Scientist: The surface in question spans helices, several strands and a loop on a DUF3303 domain-containing protein from a Candidatus Lokiarchaeota archaeon. It offers our 94-residue minibinder a mix of aromatic, aliphatic and charged side chains.

The target sequence is: MAFYMVTFTYPPNKAKEIGQTFLSKKNIKLPDYIKQVNVFVVMDNDVKSYIIYEVENDKTHNALIAIANRFTDYFDIEGSKFKIEPLLTTKEALNLIGLA

The starting binder is: STATADVTANGRKKKVKSPASDLNSPEGFLQLLTYIVAEFAGLTPEEIMMNAAFIAGILHVRDQIRKNKKMTAKVNGKTYKLSEALENVEKQLQ

Co-folded model of the target and the binder:
């Protein structure tokens, strides 16, 4: 299994705009092969969400495209940002350095 | 039993079905808001609660309810003006 973490951030004063954009279009579900493991929210200087996606190894590129496409609707909202990070498990990371 | 809300957001009118809930309680009102956001987003209530834009969607629908005094919900034969129900819930949380 492969994992992506998305960090989605927007300023609190743009939250209604994010919500309006979110509700103004038919939101496309991610393909069934992308499983959302969890979501966590930080209410700080910005509203920040951490989302972890799980996908089979042979679907990673398709998943990256689908996940990125999901967040491009917010490009016009000042201060909104998203970041997609491929993740390794600790076992996978150790394997890269010859320790697992 | 079910609730039905007549909601307008982003110039779109929708009739939203949800489980019957006590719109005089913060929990019951939030449940209705969750179903409204899910309907407009084209997602299930379970999917919407896991969505990174969920909180933003709630805030937007709340703002729409404040601005449009004509939105209503019917729960167990009783009609609620959503702006009044929202105000009542907000007073309870003060």
């Amino acid at each position: 299994m492969a994992f992506y973490m998305v960090t989605f951030t927007y300023p609190p004063n743009k939250a209604k705009e994010i919500g309006q954009t979110f509700l103004s279009k038919k939101n496309i579900k991610l393909p069934d092969y992308i499983k959302q493991v969890n979501v966590f929210v930080v209410m700080d200087n910005d509203v920040k969400s951490y989302i972890i996606y799980e996908v089979e190894n042979d679907k990673t590129h398709n998943a990256l495209i689908a996940i990125a496409n999901r967040f491009t609707d917010y490009f016009d909202i000042e201060g909104s940002k998203f970041k997609i990070e491929p993740l390794l498990t600790t076992k996978e990371a150790l394997n890269l350095i010859g320790l697992a | 039993s079910t609730a039905t809300a007549d909601v307008t957001a982003n110039g779109r009118k929708k009739k939203v079905k949800s489980p019957a809930s006590d719109l005089n309680s913060p929990e019951g009102f939030l449940q209705l808001l969750t179903y409204i956001v899910a309907e407009f987003a084209g997602l299930t209530p379970e999917e919407i609660m896991m969505n990174a834009a969920f909180i933003a969607g709630i805030l937007h629908v709340r703002d729409q309810i404040r601005k449009n005094k004509k939105m209503t919900a019917k729960v167990n034969g009783k009609t609620y003006k959503l702006s009044e129900a929202l105000e009542n819930v907000e007073k309870q949380l003060q």

Colleague: All the structures and binding outcomes we discuss are computed, not measured. Each mutant is compared with the parent sequence, meaning the best binder so far, and the starting binder has no reliably predicted position on the target.

Scientist: What does R12K+A56M do to the binder?

Colleague: The predicted effect is negative. One edit keeps a positive charge on strand 2, and the other lengthens a side chain on helix 3. Neither binder is placed reliably, so contacts cannot explain the result.

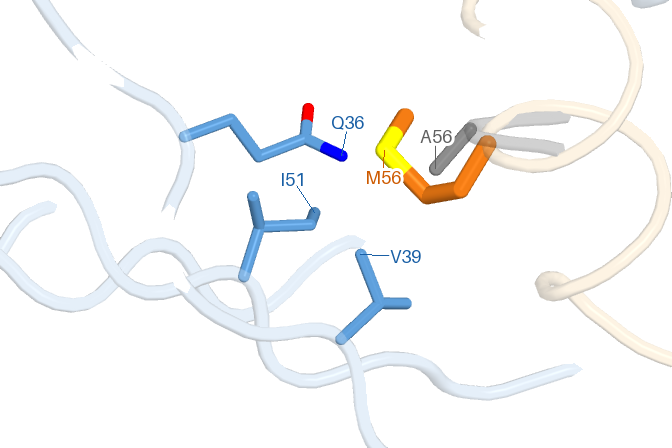
A56M near target Q36, V39 and I51, with the old binder laid onto the new pose, the old side chain gray, the new one orange and target residues blue. Here and below, any dashes link polar atoms that lie close in one sampled model; the text counts only contacts that most of the models share.

Scientist: And F40M+A52Y?

Colleague: That is predicted to be harmful. Helix 1 gives up an aromatic ring and the loop before helix 3 acquires one, but there is still no dependable interface to interpret. The parent sequence stays.

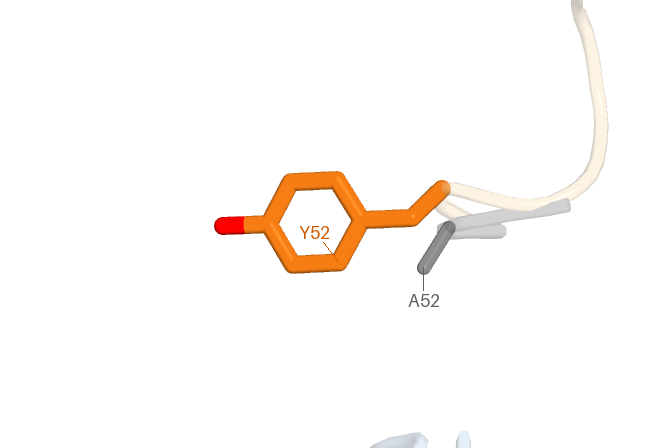
A52Y, with the old binder laid onto the new pose and no target residue near enough to draw.

Scientist: How does V37E+A56G+H60Y fare?

Colleague: Predicted binding is improved, and the binder now has a defined position. On helix 1, E37 lies against target F22 and L23. On helix 3, the G56 backbone hydrogen-bonds to target Y10, while Y60 covers target G19, Q20 and L23. Glycine may let the helix approach closely, though no edit is isolated here. All three carry forward.

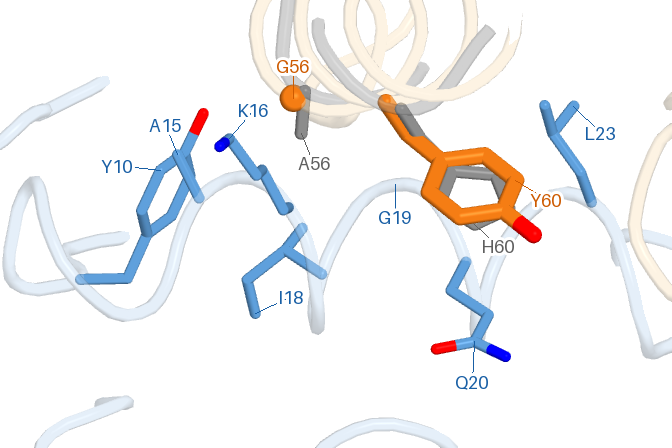
H60Y and A56G with target Y10, A15, K16, I18, G19, Q20 and L23.

Scientist: What about N10H+A52R?

Colleague: This mutant is predicted to bind much more weakly, and its placement is uncertain. In the parent sequence, loop residue N10 hydrogen-bonds to the backbone and side chain of target Q20, and A52 nestles against target F8, I51 and F71. A long, charged arginine probably suits that nonpolar patch poorly.

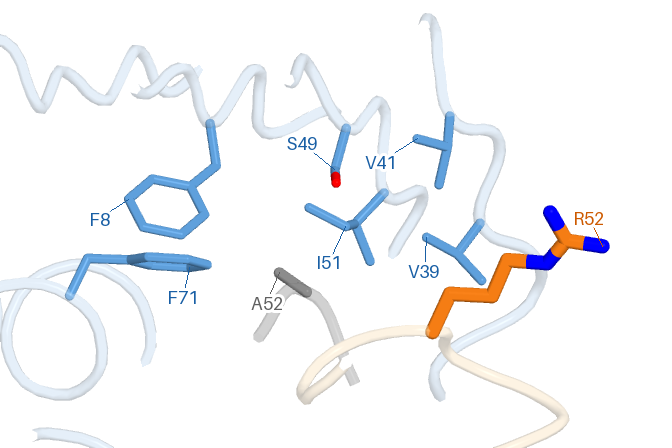
A52R laid onto the earlier pose, near target F8, V39, V41, S49, I51 and F71.

Scientist: What happens with L43V+A53L?

Colleague: Predicted binding is reduced. The binder's loop residue L43 and helix 3 residue A53 both touch target F22 in the parent sequence. Shortening one and enlarging the other may spoil the fit around that ring, but the mutant's interface is too uncertain to tell.

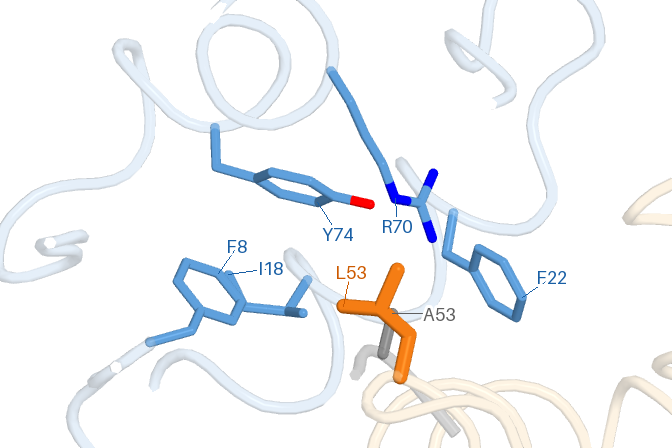
A53L with target F8, I18, F22, R70 and Y74.

Scientist: And A41V+L43R?

Colleague: The predicted effect is strongly negative, with no trustworthy arrangement of the complex. Binder A41, on helix 1, shares target F22 with binder L43. Extra bulk or a charge beside that ring could be responsible.

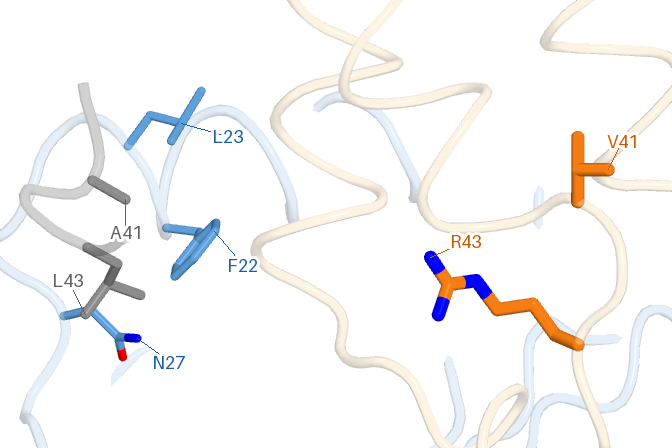
L43R and A41V laid onto the earlier pose, near target F22, L23 and N27.

Scientist: How about N10T+M49Q?

Colleague: It is predicted to be very harmful, and the binder's position becomes unclear. Binder M49, on helix 2, only grazes target V39, so suspicion falls on the shorter threonine, which may not reproduce asparagine's hydrogen bonds to target Q20. The paired edits leave that unproven.

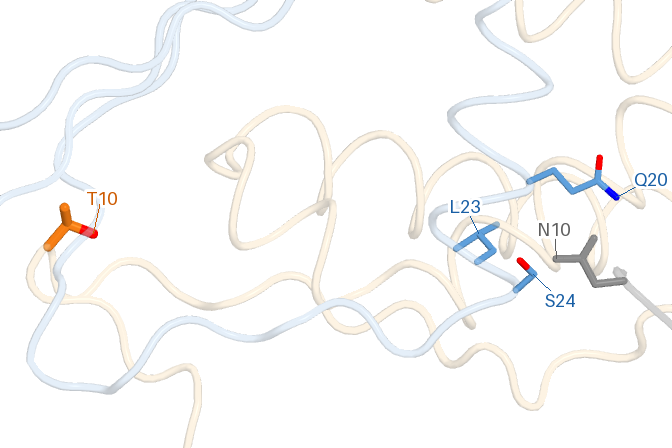
N10T laid onto the earlier pose, near target Q20, L23 and S24.

Scientist: What comes of N51D+A52P?

Colleague: This mutant is predicted to bind more tightly and becomes the parent sequence. Binder D51 keeps the contact with target F22, and its negative charge adds a salt bridge to target R70. Binder P52 meets target F8, I51 and F71 as alanine does, and its nonpolar ring may also stiffen the loop. Either edit could contribute.

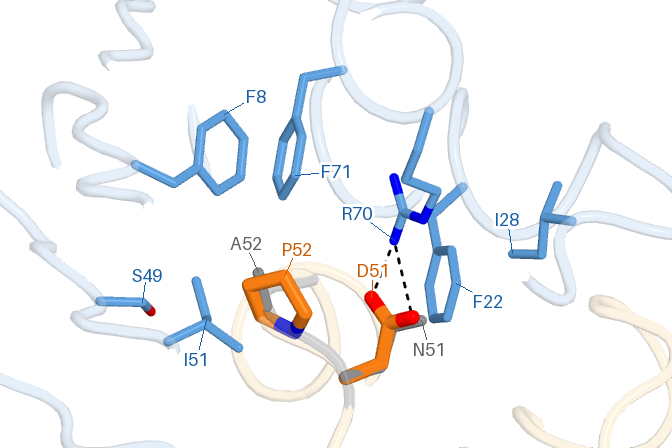
A52P and N51D with target F8, F22, I51, R70 and F71.

Scientist: What does I55W+L59R do?

Colleague: Its predicted effect is negative. On helix 3, I55 only brushes target Y10 and M43, and L59 likewise skims target A15 and K16. Tryptophan finds no lasting contact, while arginine rests against target A15. Its charge may be unwelcome near target K16, but the contacts give no clear cause.

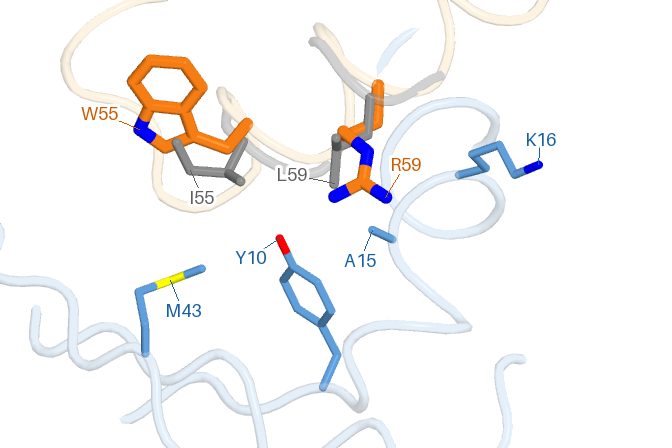
L59R and I55W with target Y10, A15, K16 and M43.

Scientist: And P52L+Y60Q?

Colleague: Predicted binding is greatly reduced, and no reliable placement remains. Leucine removes proline's backbone constraint and adds bulk at the target's F8, I51 and F71 patch. Glutamine removes the flat ring lying over target G19 and Q20. Both changes plausibly matter.

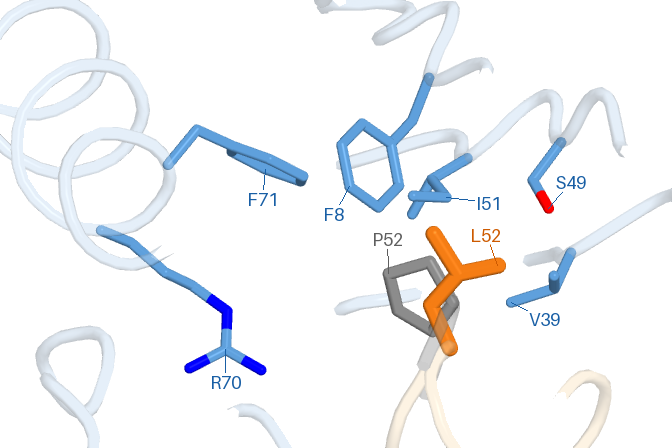
P52L with target F8, V39, S49, I51, R70 and F71.

Scientist: How does I48M+G56S compare?

Colleague: It is predicted to bind more weakly. Binder residue 48, on helix 2, touches target F22 either way. Serine contacts target Y10, A15 and I18, but glycine's backbone hydrogen bond disappears, and binder P52 loses target F8. Even a small side chain at position 56 may hold the binder away.

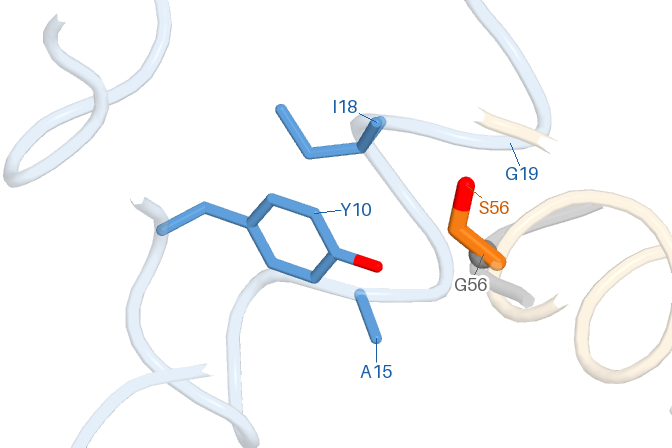
G56S with target Y10, A15, I18 and G19.

Scientist: What about A41S+L43M+M50K?

Colleague: These edits are predicted to be harmless, with binding about the same, so the parent sequence stays. Binder S41 still touches target F22, and M43 keeps leucine's contacts with target F22, I28 and K29. On helix 2, K50 loses target V39 but retains the hydrogen bond to target Q36, which uses the binder's backbone.

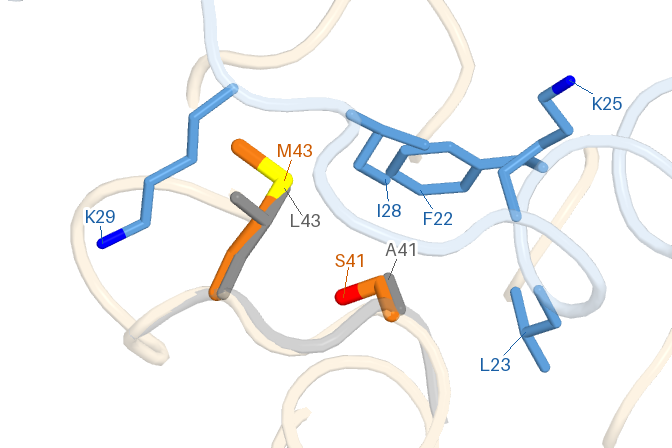
L43M and A41S with target F22, L23, K25, I28 and K29.

Scientist: And A41I+P52L+G56Q?

Colleague: The predicted effect is strongly negative, leaving the interface undefined. Each edit enlarges a compact binder residue: A41 beside target F22, P52 against the nonpolar patch, and G56 beside target Y10. Crowding is a reasonable guess, though the blame cannot be divided.

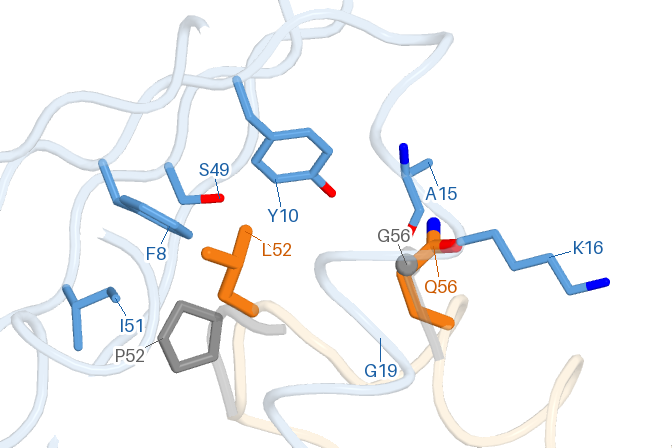
P52L and G56Q with target F8, Y10, A15, K16, G19, S49 and I51.

Scientist: What happens with I48A+Y60F?

Colleague: The pair is predicted to be helpful, and both edits carry forward. Binder A48 gives up isoleucine's contact with target F22. Binder F60 keeps target G19 and Q20 and reaches L23, which tyrosine does not in the current parent sequence. Binder I55 also settles against target V41. A ring without the hydroxyl may fit better, or trimming residue 48 may let the binder shift.

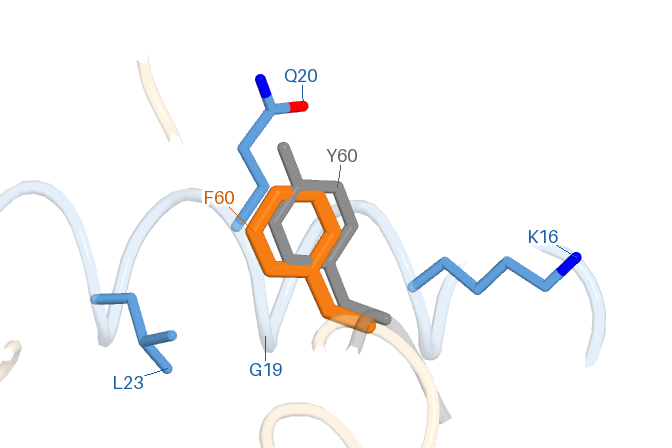
Y60F with target K16, G19, Q20 and L23.

Scientist: How about E37V+M50S?

Colleague: Predicted binding is improved, making this the parent sequence. Binder position 37 returns to valine, keeping target F22 but losing L23. Binder S50 retains the backbone hydrogen bond to target Q36 without methionine's packing against Q36, N38 and V39, and binder L43 loses target I28. These losses do not explain the gain, although removing a charge beside target F22 might help.

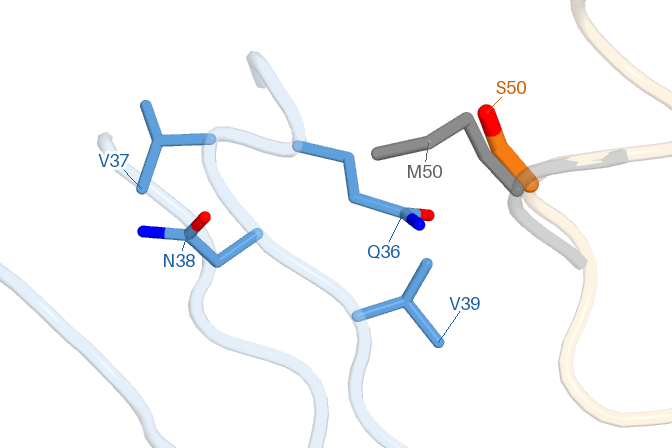
M50S with target Q36, V37, N38 and V39.

Scientist: What does L43K+I55K+V61I do?

Colleague: It is predicted to be very harmful. Binder K43 keeps target F22 but loses K29, and the salt bridge from binder E47 to that lysine goes too, perhaps because like charges repel. Binder K55 loses target V41. New contacts from binder I61 to target L23 and binder R12 to target K25 apparently cannot compensate.

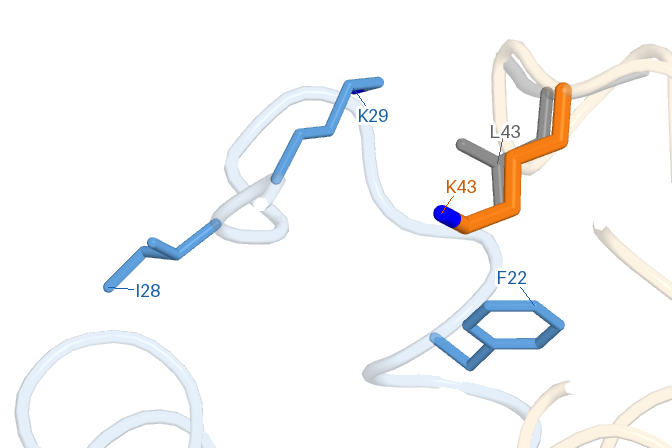
L43K with target F22, I28 and K29.

Scientist: And N10L+D51W+F60K?

Colleague: That mutant is predicted to bind far more weakly. Binder L10 touches target Q20 and L23 without asparagine's hydrogen bonds. Binder W51 lies against target F22, R70 and F71 but forfeits the salt bridge. Binder K60 hydrogen-bonds to target Q20 yet leaves G19, while binder V61 gains target L23. The added contacts seem a poor exchange for the original polar pairings and the ring at position 60.

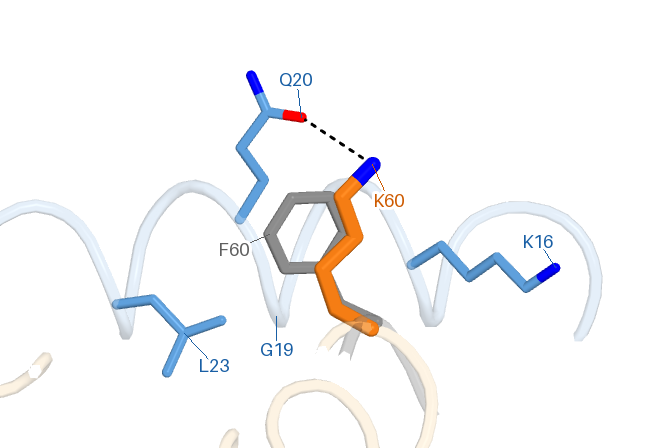
F60K with target K16, G19, Q20 and L23.

Scientist: Which sequence comes out best overall?

Colleague: The one reached with E37V+M50S, which differs from the start by I48A+M50S+N51D+A52P+A56G+H60F. It is predicted to bind far more tightly than the start, with a confidently modelled interface.

Its sequence is: STATADVTANGRKKKVKSPASDLNSPEGFLQLLTYIVAEFAGLTPEEAMSDPAFIGGILFVRDQIRKNKKMTAKVNGKTYKLSEALENVEKQLQ

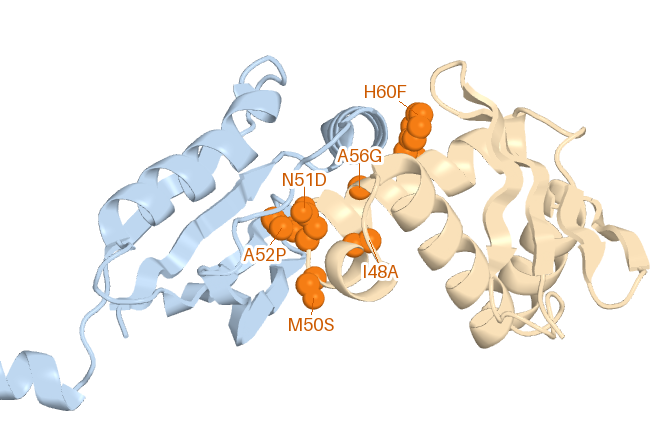
The whole final complex, with the target pale blue, the binder pale orange and side chains that differ from the start as orange spheres.

Scientist: So what does this target want from a binder?

Colleague: The predictions favor nonpolar side chains around target F22, supplied by binder V37, A41, L43 and A53, with binder F40 against target L23. They favor a compact proline at binder position 52 against target F8, I51 and F71, isoleucine at 55 against target V41, glycine at 56, and phenylalanine at 60 across target G19, Q20 and L23.

Around that core, they favor matched polar partners. Binder N10 hydrogen-bonds to target Q20, binder R12 to the backbone of target L23, and the backbone of binder S50 to target Q36. The binder's acidic E47, D51 and D63 pair with target K29, R70 and K16, respectively.

They disfavor extra bulk at binder positions 41, 52, 53 and 56, positive charge at 43 or 55, replacing N10, and losing the ring at 60. Since every mutant combines edits, each of those preferences remains an inference.